Sequence changes in a nanobody directed at a Paenibacillus hydrolase

The target, Zn-dependent hydroxyacylglutathione hydrolase from Paenibacillus (possibly a single domain): MTAREMHAQEVAMKAIDREELFILDVRNPSDFEEWKIEGRNFQLLNIPYFDLIDGVEEILDQIPSELEVLVVCAKEGSSIMVADMLAEQGRSVAYLKGGMKAGANILYR

The starting nanobody: EVQLVESGGGLVQTGGSLRLSCTASGSTSGIIVTGWYRQVPGTQYELVAGIHSNGTPFYEDSVKGRFTISRDNAKNTLYLQMNSLKPEDTGMYYCAGYFRGRTRFSWGQGTQVTVSS

This is the structural model for those sequences.
Amino acid sequence: MTAREMHAQEVAMKAIDREELFILDVRNPSDFEEWKIEGRNFQLLNIPYFDLIDGVEEILDQIPSELEVLVVCAKEGSSIMVADMLAEQGRSVAYLKGGMKAGANILYR
Amino acid sequence: EVQLVESGGGLVQTGGSLRLSCTASGSTSGIIVTGWYRQVPGTQYELVAGIHSNGTPFYEDSVKGRFTISRDNAKNTLYLQMNSLKPEDTGMYYCAGYFRGRTRFSWGQGTQVTVSS
Repeated sequence: MTAREMHAQEVAMKAIDREELFILDVRNPSDFEEWKIEGRNFQLLNIPYFDLIDGVEEILDQIPSELEVLVVCAKEGSSIMVADMLAEQGRSVAYLKGGMKAGANILYR
Repeated sequence: EVQLVESGGGLVQTGGSLRLSCTASGSTSGIIVTGWYRQVPGTQYELVAGIHSNGTPFYEDSVKGRFTISRDNAKNTLYLQMNSLKPEDTGMYYCAGYFRGRTRFSWGQGTQVTVSS
């Protein structure tokens, strides 16, 4: 069970098409409050990855089983680790290629 | 529980190389995802390189082309070959992994890498 790679262009199209998506943003709360990925039918949850570095079991009840979960970080590395842990726990999971930093030109509005 | 032990750190000149090793011990049915993190004191941990559950390696942009991650499953050992080292690579390097049948990440105690000018 391996998380798939999602590119910023796909996220933007999902927002335009009003698709459902659950975004787990693992950046620090200050970065999340400054700006975040948004979409009409997107659900967002911010949990700093330092709170998840020991595992994701404690937060699984906050992660839906019926929606694709997109894990995002400033870059992509820690989001890959968290996404693979969630995929092992049975979630349909992707990580954002290049993270929020690489996607800002497309997603920041 | 799974225990991770790092080795191979040290002091090296700019442009030099080091090879870090991380050996897992304890009861495990397999590796889900593993990686190397580093920390300069006063900063957040930075993921340097990892191996996906499907075996595909991934790297932070700052180390691509210089560092190579690999895994020897028979020895339960993760390696990080670090070439063309720079002073900004200085930090404490930690091995971390998520193993099948466990609910928590396992962390090593770290090995110091110091790159002098």

The site is largely helical. It combines the target's hydrophobic Phe50, Ile53, Ile80, Met81 and Met85 with its acidic Asp54, Glu57, Glu58, Asp84 and Glu88. Numbering is sequential along each chain, and residues belong to the nanobody unless marked as the target's. All structures and outcomes come from computer prediction rather than measurement.

1. What follows from Thr34Gly in CDR1 with Phe58Ile in CDR2? The pair is predicted to impair binding severely. Thr34 only grazes target Met81, but Phe58 covers target Gly77, Ile80 and Met81, which a smaller side chain may not manage. No reliable pose emerges.

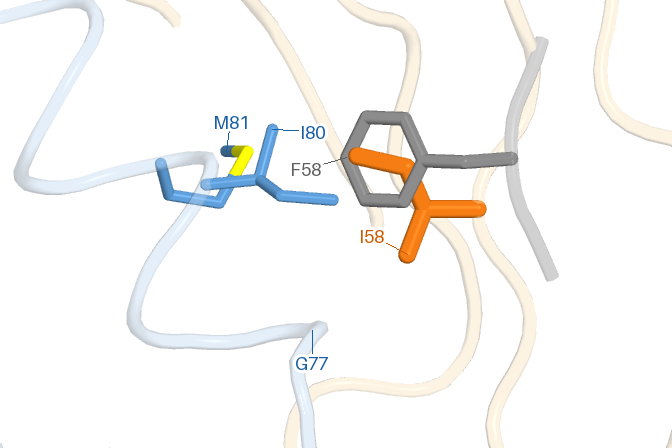
Phe58Ile beside target Gly77, Ile80 and Met81, with the old side chain gray, the new one orange and target residues blue. Each close-up shows one of several predicted models, with close polar atoms joined by dashes; the text follows the consensus of the predictions, so the two can differ.

2. How does Thr34Gly fare with His52Tyr and Asn54Lys in CDR2 and Arg100Lys in CDR3? This design is far less likely to bind, by the model. Originally, His52 hydrogen-bonds to target Asp84 and Arg100 pairs with target Glu88. Either contact could suffer, but the new complex is too uncertain to tell.

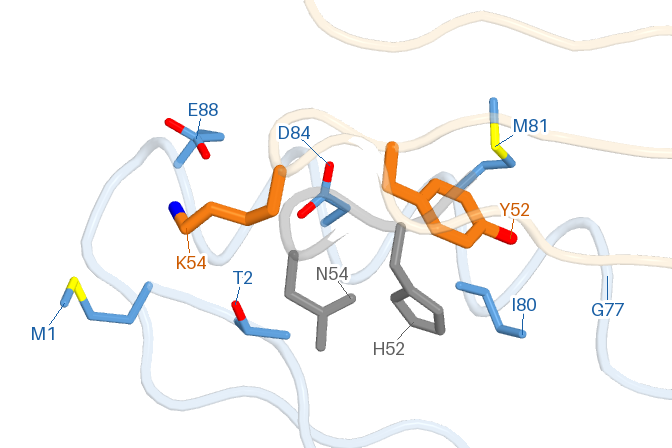
His52Tyr and Asn54Lys near target Thr2, Ile80 and Asp84.

3. What about Ser53Val in CDR2 with Tyr98Phe, Arg100Gly and Arg104Ser in CDR3? These are expected to hurt badly, and the model cannot place the nanobody. They remove hydroxyls that bond to target Thr2 and Gln89, along with salt bridges to target Glu88 and Glu58.

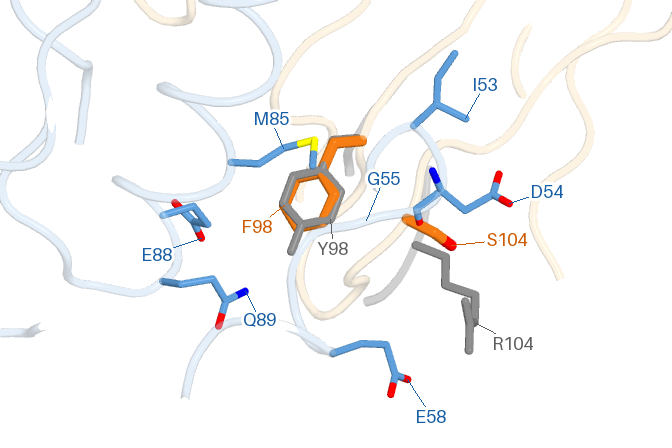
Tyr98Phe and Arg104Ser overlaid on the parent pose, near target Glu58, Glu88 and Gln89.

4. What do Ser53Trp, Asn54Ala, Thr103Tyr and Arg104Met do? They are predicted to be very harmful. Bulky rings replace small residues beside target Thr2 and Glu57, and methionine cannot form a salt bridge with target Glu58. Without a dependable pose, crowding and lost charge remain conjectures.

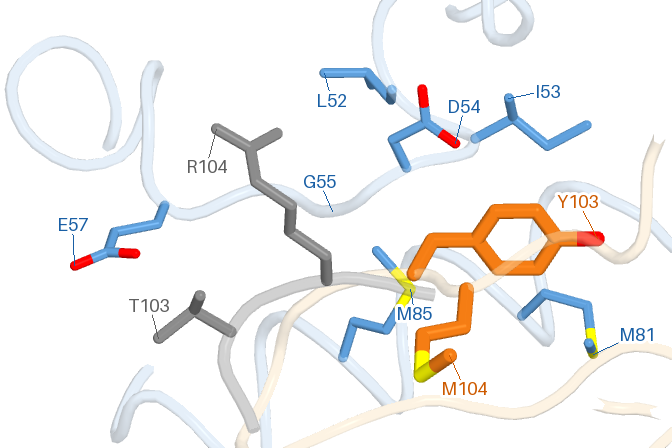
Thr103Tyr and Arg104Met overlaid on the parent pose, near target Asp54 and Glu57.

5. How does the model judge Phe58Met with Arg100Leu? Binding becomes far less likely, with no credible complex. A flexible chain replaces the ring against target Gly77, Ile80 and Met81, while leucine offers target Glu88 no countercharge.

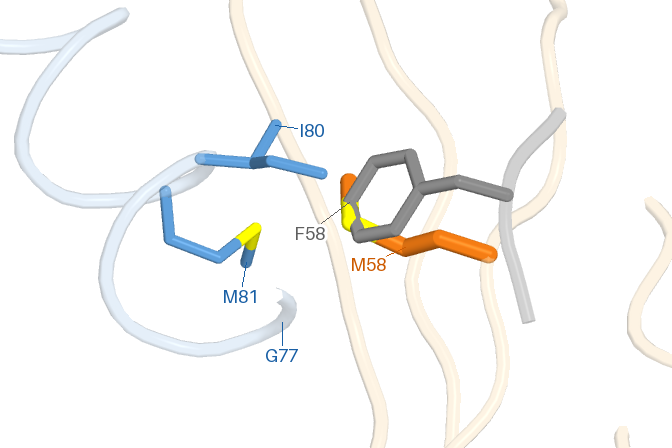
Phe58Met beside target Gly77, Ile80 and Met81.

6. What comes of Ile32Val in CDR1 with Phe105Leu in CDR3? Together they are predicted to improve binding greatly. Val32 adds target Asp84 to its contact with target Glu88. Leu105 gives up packing on target Ile53, Met81 and Met85 but keeps the backbone hydrogen bond to target Asp54. Framework Tyr37 and Tyr45 now reach target Ile53, so the smaller residues may let the nanobody sit better. This design becomes the parent sequence.

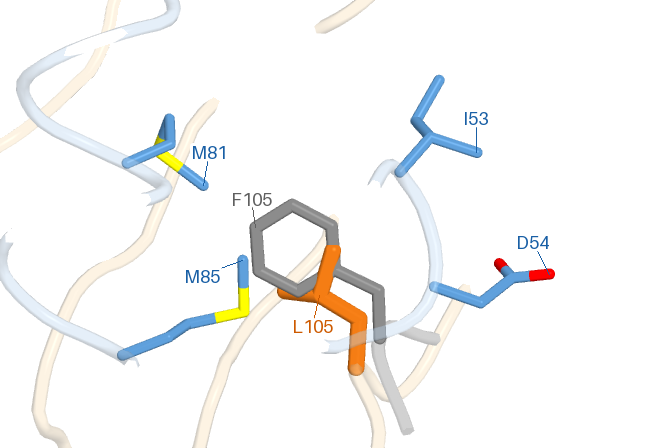
Phe105Leu among target Ile53, Asp54, Met81 and Met85.

7. What is the effect of Tyr98Phe with Arg104His? The combination is expected to hurt considerably. Phe98 still lies against target Met85 and Glu88 but cannot hydrogen-bond to target Gln89. His104, shorter and mostly neutral, touches target Asp54 instead of pairing with target Glu58.

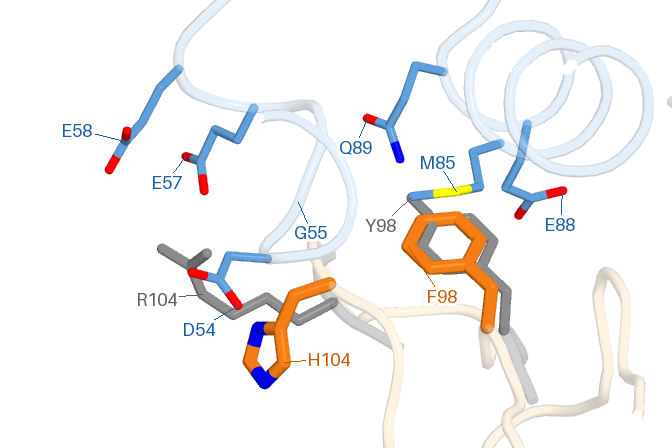
Tyr98Phe and Arg104His near target Asp54, Glu58, Met85 and Gln89.

8. And Tyr98Thr with Arg104Lys? These are predicted to impair binding sharply. Thr98 reaches target Met85 but loses target Glu88 and Gln89. Lys104 keeps the charge yet makes no bridge to target Glu58, suggesting that arginine's length and broad guanidinium group matter.

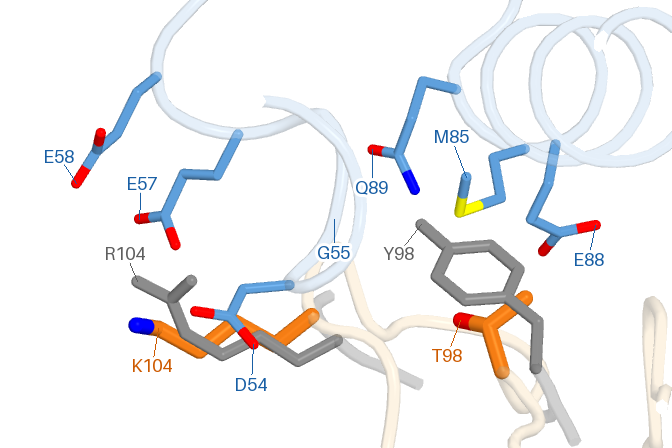
Tyr98Thr and Arg104Lys near target Glu58, Met85 and Glu88.

9. What happens with Asn54Tyr, Tyr98Asp, Arg102Asp and Arg104Tyr? The model finds binding much less likely and settles on no pose. Aspartates replace residues near target Glu88 and Gln89, and the partner of target Glu58 is gone. The acidic surface plausibly repels this more negative CDR3.

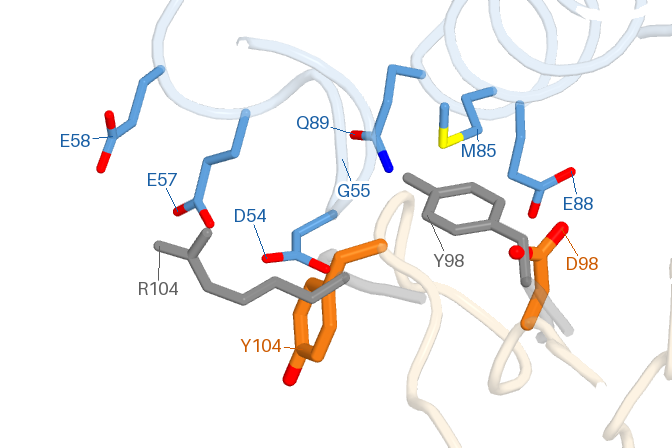
Tyr98Asp and Arg104Tyr overlaid on the parent pose, near target Glu58 and Glu88.

10. How do Ser53Gly and Tyr98Phe perform? They are predicted to be harmful, though less so than the substitutions in design 7. Gly53 loses serine's hydrogen bonds to target Asp84. Phe98 retains its packing but drops the bond to target Gln89, and no new polar contact compensates.

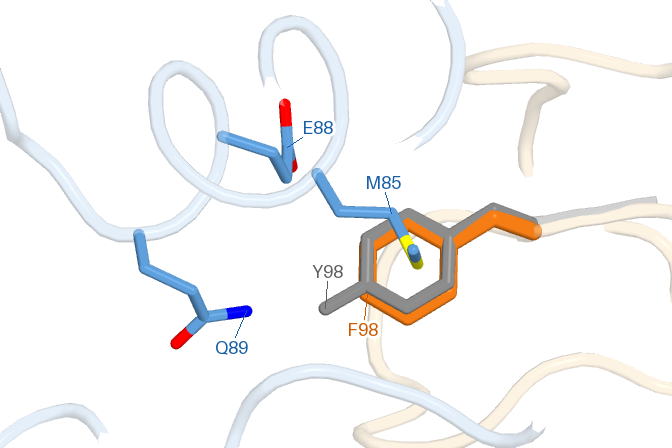
Tyr98Phe beside target Met85, Glu88 and Gln89.

11. What results from Asn54Tyr with the reversion Leu105Phe? The pair is expected to hurt greatly. Tyr54 rests on target Thr2. Phe105 regains target Ile53, Met81 and Met85 but loses the backbone bond to target Asp54, while Tyr37 and Tyr45 leave target Ile53. As in design 6, the ring may compete with the framework, though Tyr54 could also be responsible.

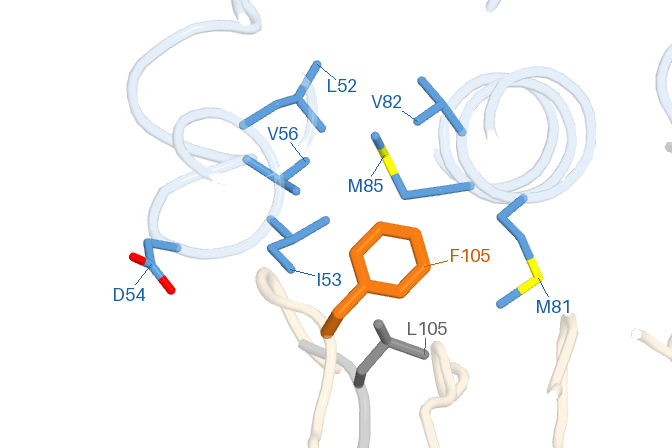
Leu105Phe among target Ile53, Val56, Met81 and Met85.

12. Where do Phe58Glu and Tyr98Asp lead? They are predicted to impair binding heavily, and no trustworthy structure results. Carboxylates replace rings that cover target Ile80, Met81 and Met85. Burying charge there is probably costly, especially with target Glu88 nearby.

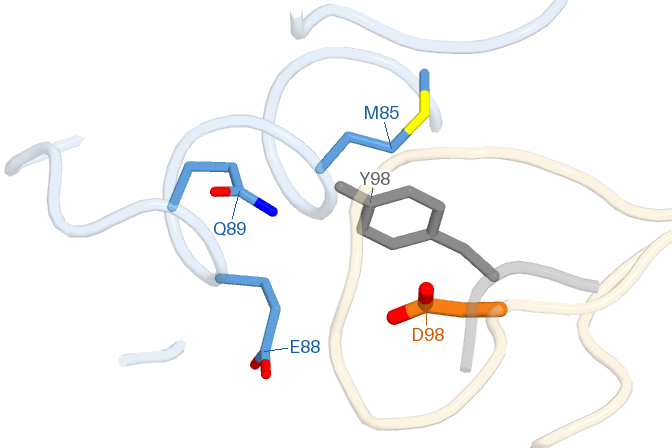
Tyr98Asp overlaid on the parent pose, near target Met85, Glu88 and Gln89.

13. What of Ser53Ala, Phe58Trp, Arg104Lys and Leu105Pro? By the model, this design is much less likely to bind. Trp58 gains a hydrogen bond to target Glu76 but leaves target Met81. Ala53 loses the bonds to target Asp84, Lys104 again misses target Glu58, and Pro105, lacking an amide hydrogen, makes no backbone bond to target Asp54.

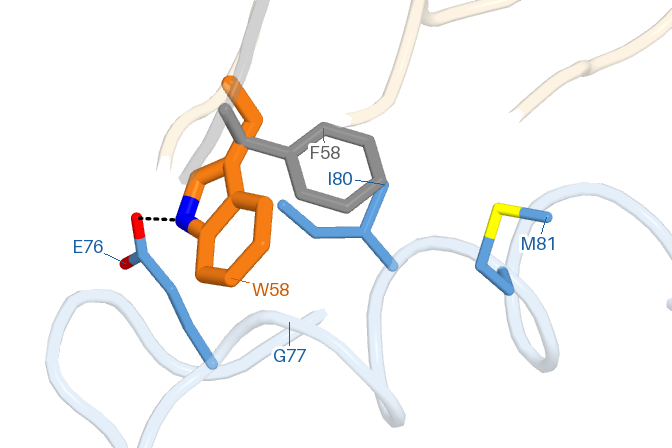
Phe58Trp beside target Glu76, Gly77, Ile80 and Met81.

14. How do Val33Ala in CDR1, Ser53Arg, Tyr98Gly and Arg100Lys fare? They are predicted to be highly harmful, leaving the pose unresolved. Alanine and glycine probably strip away packing against target Met81 and Met85, and an added positive charge near target Asp84 does not rescue the design.

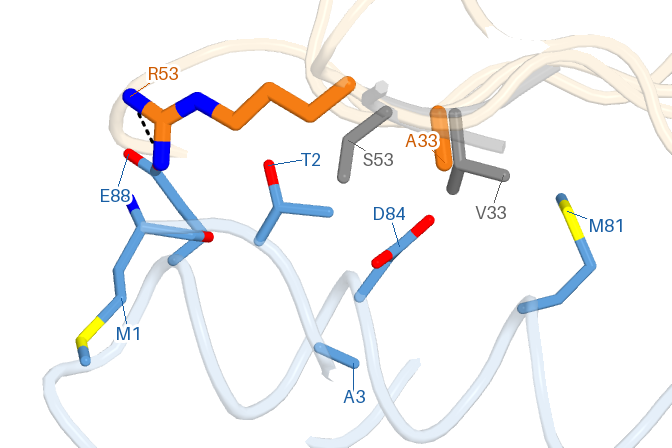
Ser53Arg and Val33Ala near target Thr2, Met81 and Asp84.

15. What do Phe58Leu, Arg100Ile, Thr103Pro and Arg104Leu bring? They are expected to hurt severely, with no convincing placement. The ring over target Gly77 goes, as do the side chains that bond to target Glu88, Glu57 and Glu58. Nonpolar replacements presumably leave those acids without partners.

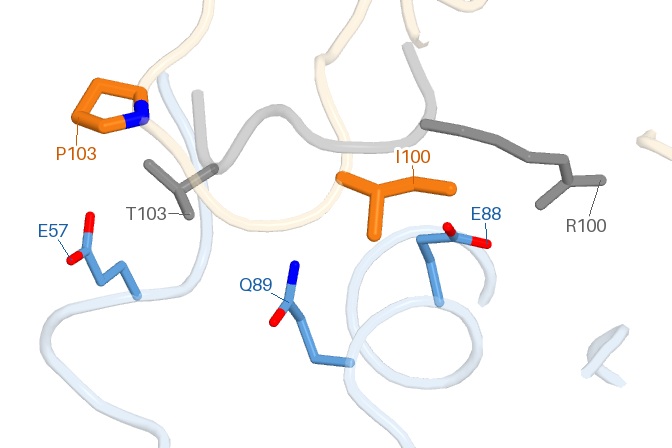
Thr103Pro and Arg100Ile overlaid on the parent pose, near target Glu57 and Glu88.

16. What happens when Val33Ile and His52Arg join Ser53Gly and Tyr98Phe? The set is predicted to improve binding. The longer Ile33 adds target Ile80 to its contacts with target Met81 and Asp84, and Arg52 turns histidine's hydrogen bond to target Asp84 into a salt bridge. Gly53 has no stable contact, and Phe98 lacks the bond to target Gln89. Those two alone are unfavorable in design 10, so the gain points to Ile33, Arg52 or both. All four substitutions enter the parent sequence.

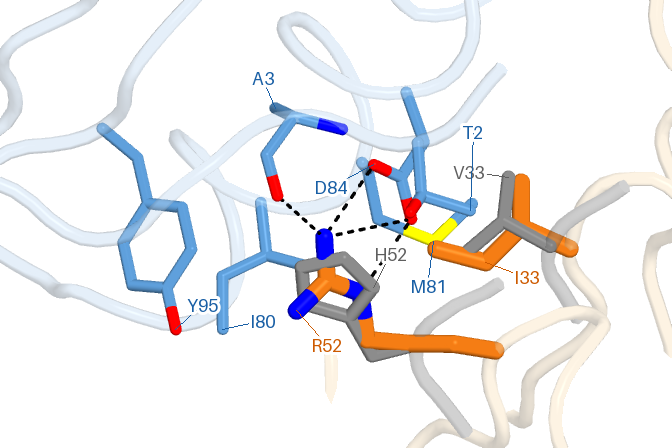
His52Arg and Val33Ile near target Ala3, Ile80, Met81 and Asp84.

17. What follows from Phe58Val, Thr103Asp, Arg104Met and Leu105Ile? They are predicted to impair binding greatly, and the nanobody shifts position. Val58 touches only target Ile80, and Asp103 moves from target Glu57 to target Gly55 and Val56. Met104 forfeits the parent's salt bridges to target Asp54 and Glu58, while Ile105 merely brushes target Asp54.

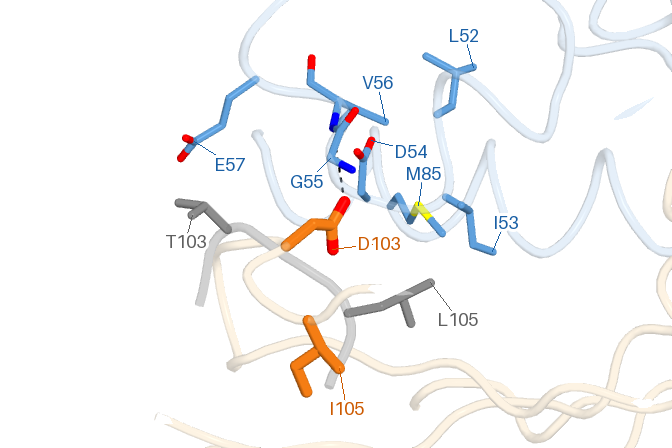
Thr103Asp and Leu105Ile near target Asp54, Gly55, Val56 and Glu57.

Design 16 is the best overall, with a confidently modelled interface and a far better predicted chance of binding than the start. It carries Ile32Val, Val33Ile, His52Arg, Ser53Gly, Tyr98Phe and Phe105Leu.

Its sequence: EVQLVESGGGLVQTGGSLRLSCTASGSTSGIVITGWYRQVPGTQYELVAGIRGNGTPFYEDSVKGRFTISRDNAKNTLYLQMNSLKPEDTGMYYCAGFFRGRTRLSWGQGTQVTVSS

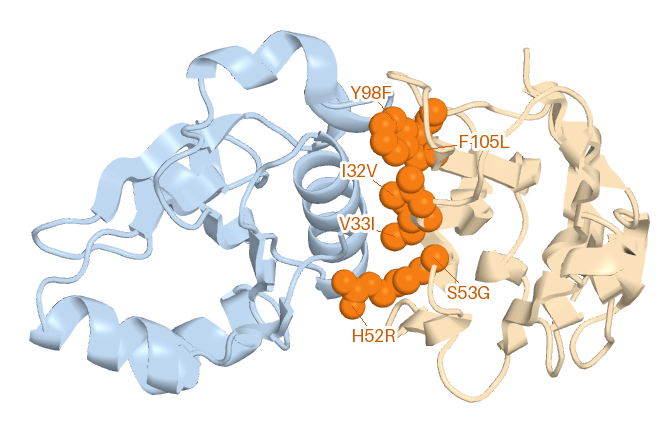
The final complex, with the target pale blue, the nanobody pale orange and side chains that differ from the start as orange spheres.

For this target, the predictions favor hydrophobic packing bordered by arginines. Phe58 and Ile33 cover target Ile80 and Met81, a ring at position 98 covers target Met85, and framework Tyr37, Tyr45 and Trp107 meet target Ile53. Arg52 pairs with target Asp84, Arg100 with target Glu88, and Arg104 with target Asp54 and Glu58. Thr103 supplies a hydrogen bond to target Glu57. Leucine is favored at position 105, alongside Val32, apparently keeping the backbone bond to target Asp54 while leaving room for the framework.

The predictions disfavor acidic residues in CDR3 and replacement of Phe58, Arg100 or Arg104, even with lysine for arginine. Because every design combines substitutions, these preferences are inferred from recurring patterns, and no single residue's contribution is established.